A tryptophan, the only one in the target, marks one end of a helical site lined with methionines and charged side chains. The target is a DUF305 domain-containing protein from Pseudomonadota, possibly just one domain of it, and the binder is a 68-residue, three-helix minibinder.

Target: MQKTPNAAPHSHEASTTSSLGNSEASEAYRRVNERMHKDMMTDATGDADVDFMRGMIPHHQGAIDMAKVALQYGKDPIVRALAEDVIRAQEGEITMMQEWLDARVS

Starting binder: SDSRRRSYEIMRRHFQREADDNQRFADEKYRNGVITYDQRRLLLAAHEQRMENSPMYRYYMRYARRNS

In silico complex, binder last:
Amino acid sequence: MQKTPNAAPHSHEASTTSSLGNSEASEAYRRVNERMHKDMMTDATGDADVDFMRGMIPHHQGAIDMAKVALQYGKDPIVRALAEDVIRAQEGEITMMQEWLDARVS
Amino acid sequence: SDSRRRSYEIMRRHFQREADDNQRFADEKYRNGVITYDQRRLLLAAHEQRMENSPMYRYYMRYARRNS
């Protein structure tokens, strides 16, 4: 009846069913995953290389966003180092892929 | 064509720099005591695995082998 109880108690139930004291991190990862999945839906152009590149950019952004969540909530030094390296590398690949796409259009 | 050559050069510059950047990143973390030597090797191996699974890296490597 009220939008606050809405049809999405199952999303909060998933967070609480993890029994973690860190339900904020779990929700953050879920939201990143949902956004990435939505953004990866792209219309086909008929060029398999272009279609792949266009889909890979949001996939990389999702990986960056996941790594940022890991840095916000995670404490393990190797996990944090991996997350930092993922951000650096994936940002560079996004730049390369965009440049590649731009060159292809010409 | 020029478009395909520009595409390959974009990829070549990126992947040549990326290998150096990954090693520099891992070395700095180790030198600063943030990670152990074995963890440094893990970061380097993770990067290699990421490259081996990259469709753009595979495409670039096939081109480089054909033209080397």
């Amino acid at each position: 009846m009220q939008k606050t109880p809405n049809a999405a108690p199952h999303s909060h139930e998933a967070s609480t069913t993890s029994s973690l004291g860190n339900s904020e991190a779990s929700e953050a990862y879920r939201r990143v995953n949902e956004r990435m999945h939505k953004d990866m839906m792209t219309d086909a152009t008929g060029d398999a290389d272009v279609d792949f590149m266009r889909g890979m950019i949001p996939h990389h952004q999702g990986a960056i966003d996941m790594a940022k969540v890991a840095l916000q909530y995670g404490k393990d030094p190797i996990v944090r180092a991996l997350a930092e390296d993922v951000i650096r590398a994936q940002e560079g690949e996004i730049t390369m892929m965009q440049e590649w796409l731009d060159a292809r259009v010409s | 064509s020029d478009s395909r050559r520009r595409s390959y050069e974009i990829m070549r510059r990126h992947f040549q720099r990326e290998a150096d950047d990954n090693q520099r990143f891992a070395d700095e973390k180790y030198r600063n005591g943030v990670i152990t030597y074995d963890q440094r090797r893990l970061l380097l191996a993770a990067h290699e695995q990421r490259m081996e699974n990259s469709p753009m890296y595979r495409y670039y490597m096939r081109y480089a082998r054909r033209n080397s």

All structures and binding effects here are computed, and none has been measured. Each mutant carries substitutions in the binder and is compared with the reference, the best design so far.

## Mutant 1

Could R6F, S7P and E18D weaken the interaction with the target?

Prediction: Yes, they likely weaken it. In the binder's first helix, Phe6 gives up arginine's hydrogen bond to the backbone of target Ala103, and Pro7 loses serine's contact with target Trp100. Asp18 keeps the salt bridge to target Arg88 but no longer reaches Ala89. Proline may also strain the helix.

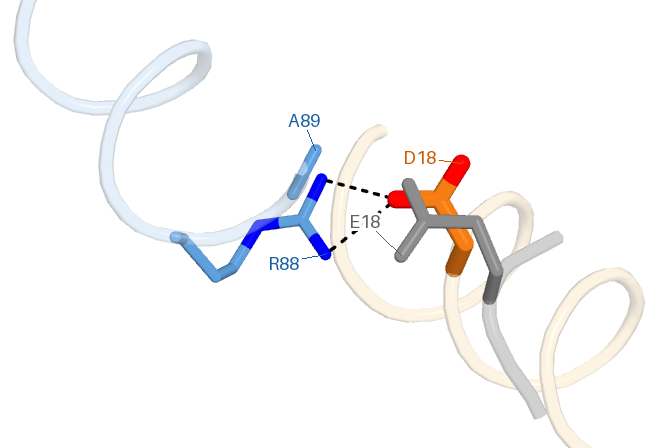
E18D beside target Arg88 and Ala89, with the old side chain gray, the new one orange and target residues blue. Here and below, any dashes link polar atoms that lie close in one sampled model; the text goes by what most predictions agree on, which may be fewer bonds.

## Mutant 2

Can I10F with M51E be regarded as beneficial for engaging the target?

Prediction: No, the pair is detrimental. Binder position 10 shifts from target Glu99 to Met96, while binder Phe15 loses Met96, so the new ring may displace existing packing. In helix 2, Glu51 loses methionine's faint contact with target Glu93, a fellow acid.

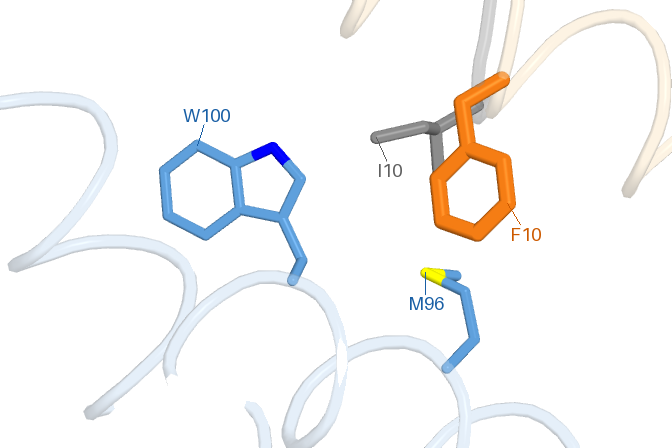
I10F with target Met96 and Trp100, the old binder overlaid on the new pose.

## Mutant 3

Is binding gained or reduced with E18K and I35V?

Prediction: Reduced. Reversing the charge at binder position 18 trades a salt bridge with target Arg88 for one with Glu93. Binder Phe15 and Asn22 lose target Met96 and Asp85, respectively, suggesting that helix 1 shifts. In the loop, the smaller Val35 only grazes target Ile78 and Ala81, much as isoleucine does.

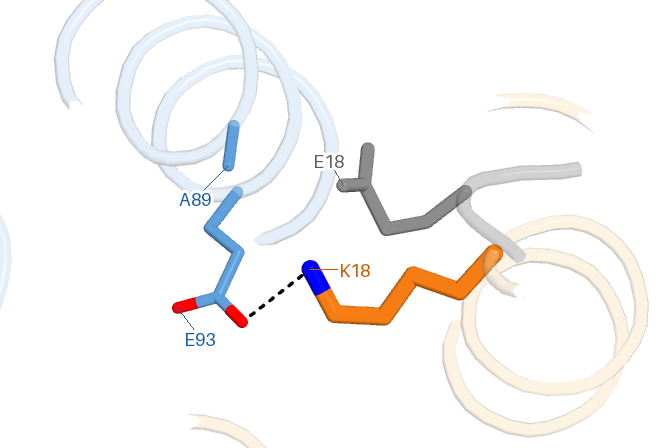
E18K with target Ala89 and Glu93, the old binder overlaid on the new pose.

## Mutant 4

Does the S7H, F25L mutant show enhanced affinity over the reference?

Prediction: No, diminished. In the reference, binder Ser7 rests against target Trp100, and binder Phe25 covers target Ala81, Glu84 and Asp85. The mutant cannot be placed reliably, so its contacts are unknown, though histidine may be too bulky beside the tryptophan.

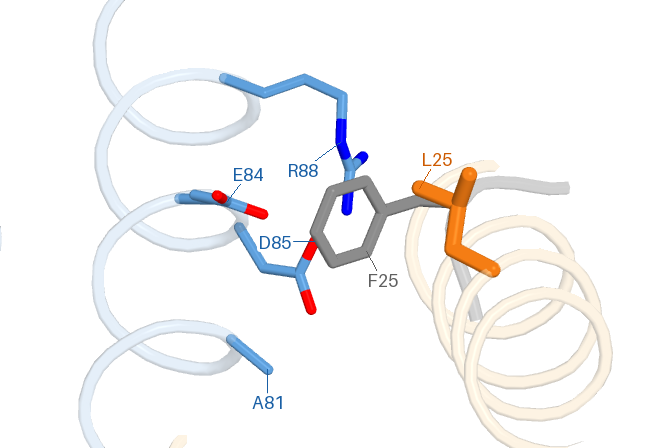
F25L with target Ala81, Glu84, Asp85 and Arg88.

## Mutant 5

Up, down or flat: how do R6D, E18L and D21S affect binding?

Prediction: Sharply down. The binder gives up Arg6, which bonds to the backbone of target Ala103, and both Glu18 and Asp21, the acids near target Arg88. Lost charge pairing is a plausible cause, but there is no dependable model of the complex to confirm it.

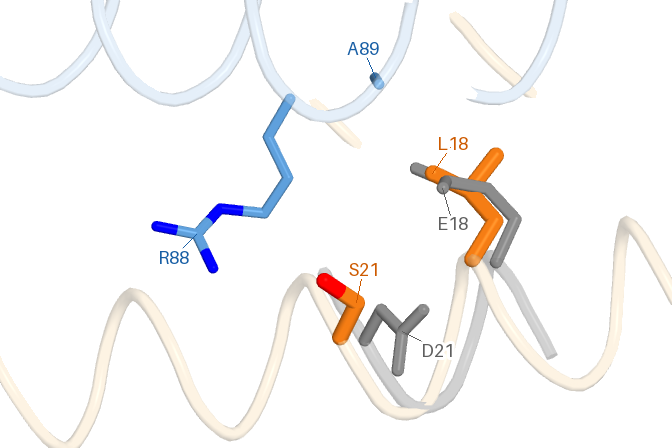
E18L and D21S with target Arg88 and Ala89.

## Mutant 6

Is it true that N22D and K29Q would leave binding unaffected?

Prediction: No, binding would drop. Binder Asn22 hydrogen-bonds to target Asp85, whereas Asp22 puts a like charge beside it, albeit with a salt bridge to Arg88. Neutral Gln29 cannot keep lysine's salt bridge to target Glu84. Both substitutions make the binder more negative near these acids, which probably hurts.

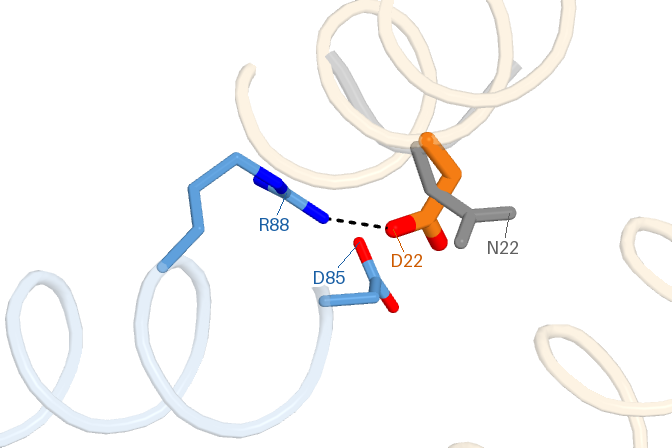
N22D with target Asp85 and Arg88.

## Mutant 7

Could S3E, F25H and L42Y weaken the interaction?

Prediction: Yes, they probably do. Binder Glu3 loses serine's light touch on target Arg104, His25 swaps phenylalanine's broad packing for a hydrogen bond to target Asp85, and Tyr42 in helix 2 reaches target Ile78. The gains apparently fail to offset the losses, which include the bridge from binder Glu18 to target Arg88.

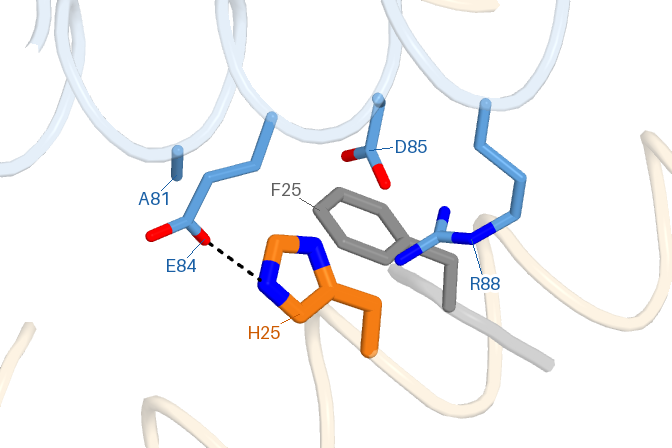
F25H with target Ala81, Glu84, Asp85 and Arg88.

## Mutant 8

Can S7D with E18M be considered beneficial?

Prediction: No, the pair is strongly detrimental. An acid replaces the binder serine facing target Trp100, and uncharged Met18 cannot form a salt bridge with target Arg88. Either could be responsible, and the mutant's placement is too uncertain to show new contacts.

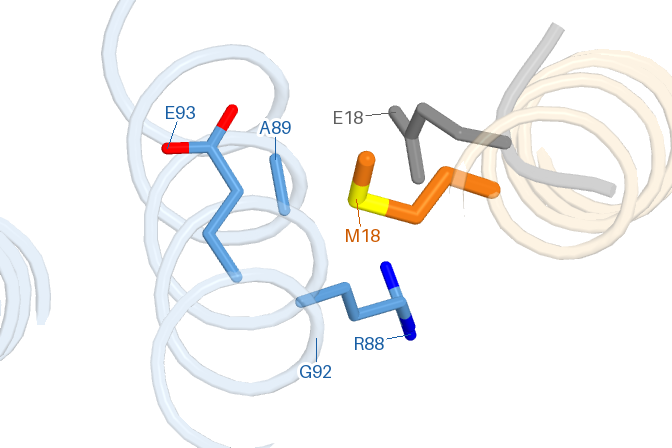
E18M with target Arg88, Ala89, Gly92 and Glu93.

## Mutant 9

Is binding gained or reduced with I10M and F25M?

Prediction: Reduced. Like Phe10 earlier, binder Met10 moves from target Glu99 to Met96, and binder Phe15 again loses Met96. Met25 merely brushes target Asp85 and Arg88 in place of the ring's broad contact. Larger hydrophobic residues at position 10 may compete with their neighbors.

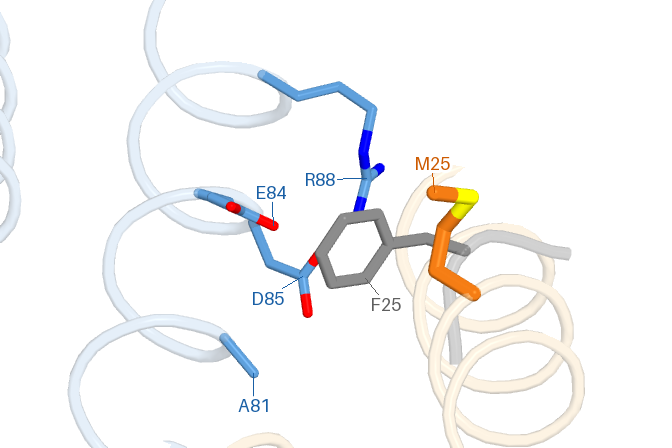
F25M with target Ala81, Glu84, Asp85 and Arg88.

## Mutant 10

Does the S7D, K29M mutant have higher affinity than the reference?

Prediction: No, far lower, and no trustworthy binding mode emerges. Binder Met29 lacks the charge that pairs lysine with target Glu84. Both Asp7 mutants fare very poorly, hinting that a carboxylate is unwelcome against target Trp100, although neither tests it alone.

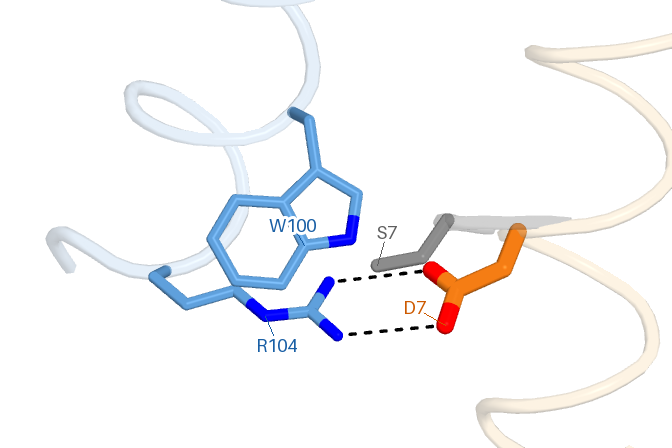
S7D with target Trp100 and Arg104.

## Mutant 11

Up, down or flat: what do R50K and P55D do to binding?

Prediction: Far down. In the reference, binder Arg50 pairs with target Asp85, and Pro55 in helix 3 lies against target Phe52. The mutant's position is unresolved. Since lysine preserves the charge, an aspartate facing an aromatic ring is the likelier culprit.

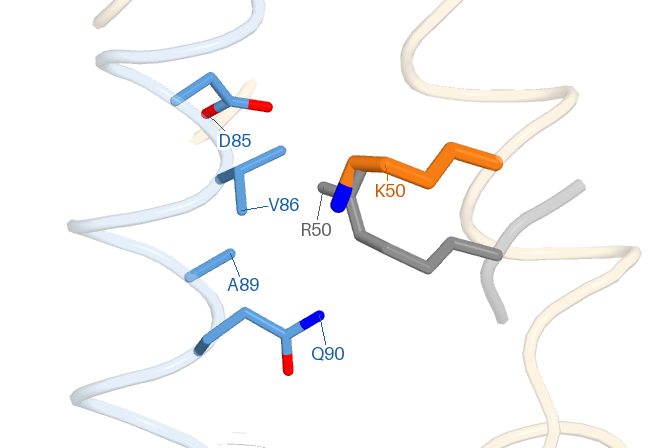
R50K with target Asp85, Val86, Ala89 and Gln90.

## Mutant 12

Is it true that K29R and Y59F would leave binding unaffected?

Prediction: No, binding would rise. Where binder Lys29 pairs with target Glu84, arginine's broader charged group bridges Glu84 and Asp85, and the side chain contacts Ala81, despite nearby Arg88. Binder Tyr59 has no lasting contact, but Phe59 settles against target Asp49, Phe52 and Met53, perhaps because losing the hydroxyl eases burial.

The bridge from binder Glu18 to target Arg88 disappears, so it seems dispensable here. This mutant becomes the reference.

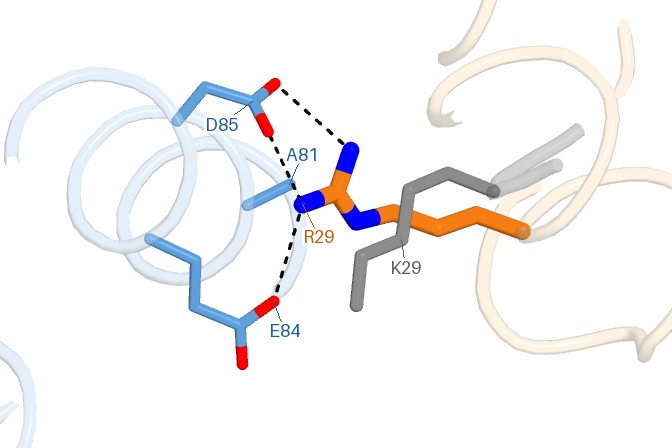
K29R with target Ala81, Glu84 and Asp85.

## Mutant 13

Could S7A and M56L weaken the interaction?

Prediction: Unlikely; they should strengthen it. Binder Ala7 forfeits the hydrogen bond that serine makes to target Trp100 in the current reference, but keeps the packing and reaches Arg104. Binder Leu56 retains target Met53, Glu93 and Met97, exchanging Phe52 and the target's own Met56 for His60 and Met96. Alanine favors helices and leucine is less flexible than methionine, so either may steady the fit. Both carry forward.

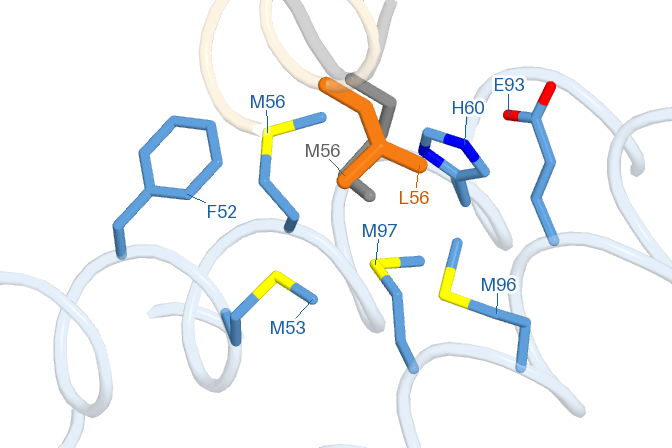
M56L with target Phe52, Met53, Met56, His60, Glu93, Met96 and Met97.

## Mutant 14

Can F25A with H47L be regarded as beneficial?

Prediction: No, the pair is inconsequential. Binder Phe25 now leans on target Arg88, which alanine scarcely reaches. In helix 2, Leu47 meets target Leu82 and Asp85, where histidine has no stable contact. Loss and gain may cancel, or both may matter little. The reference stays.

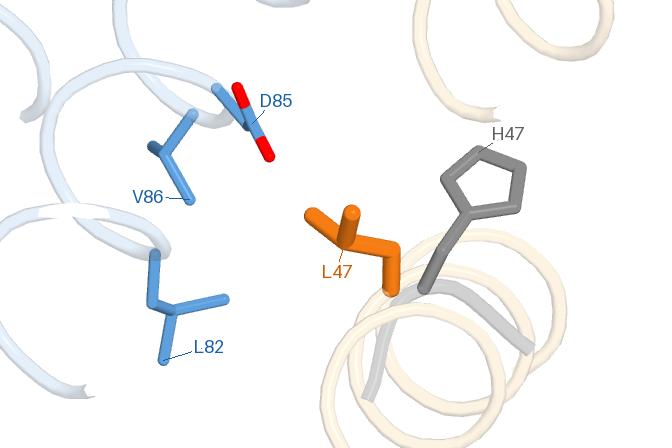
H47L with target Leu82, Asp85 and Val86.

## Mutant 15

Is binding gained or reduced with I10R, F25A and I35L?

Prediction: Gained. Binder Arg10 replaces isoleucine's packing against target Glu99 and Trp100 with a salt bridge to Glu99. In the loop, Leu35 nestles against target Pro77 and Ile78, which isoleucine does not hold in the reference. Ala25 again gives up packing with target Arg88, while binder Asp21 and Asn22 engage it. Credit cannot be divided, and all three substitutions are kept.

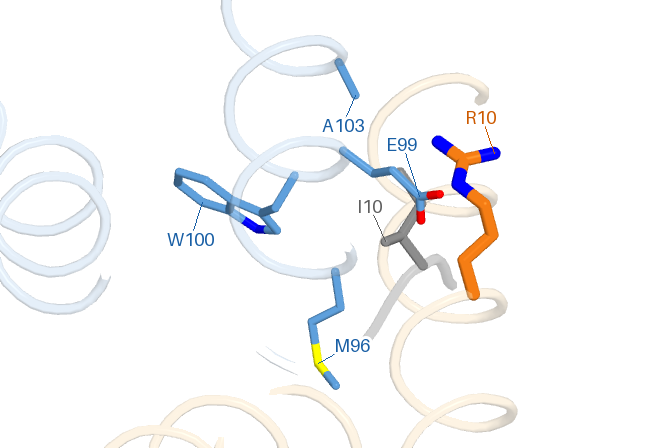
I10R with target Met96, Glu99, Trp100 and Ala103.

## Mutant 16

Does the A7S, L42E mutant show enhanced affinity over the reference?

Prediction: No, comparable. Binder Ser7 touches target Trp100 more lightly than alanine does, and Glu42 keeps leucine's contact with target Ile78, presumably through its carbon stem. Either small residue seems acceptable at position 7. The reference is unchanged.

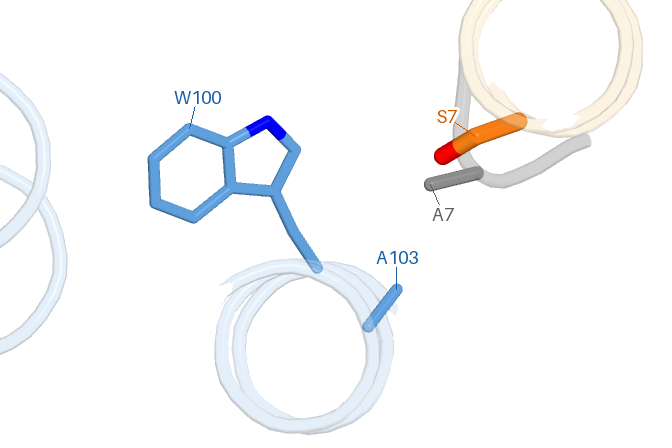
A7S with target Trp100 and Ala103.

## What the target wants

The best design is mutant 15, which carries S7A, I10R, F25A, K29R, I35L, M56L and Y59F. It is predicted to bind far better than the starting binder, with a confidently modelled interface.

Final binder: SDSRRRAYERMRRHFQREADDNQRAADERYRNGVLTYDQRRLLLAAHEQRMENSPLYRFYMRYARRNS

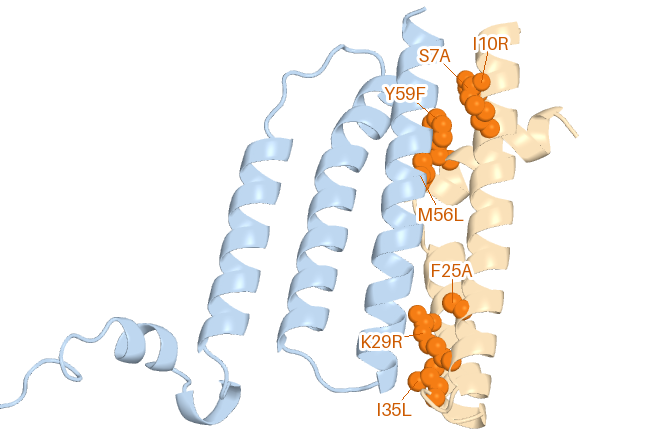
The final complex, with the target pale blue, the binder pale orange and side chains that differ from the start as orange spheres.

Although no substitution is tested alone, the predictions favor nonpolar packing flanked by matched charges. Binder Pro55, Leu56 and Phe59 cover the patch around target Phe52, Met53 and Met97, while binder Met11, His14 and Phe15 gather on target Met96. Target Trp100 is best met by a small residue at binder position 7, alongside Tyr8. At the other end, binder Leu35 and Leu43 cover the region from target Pro77 to Leu82.

For charge pairing, they favor binder Arg10 opposite target Glu99, binder Arg29 opposite target Glu84 and Asp85, and binder Asp21 and Asn22 around target Arg88. Binder position 25 need not be large, and position 42 accepts leucine or glutamate.

The predictions argue against acids at binder positions 7, 22 and 55, proline or histidine at 7, larger hydrophobic residues at 10 and a neutral residue at 29. Every mutant that replaces binder Glu18 also fares worse, though the contacts do not fully explain why.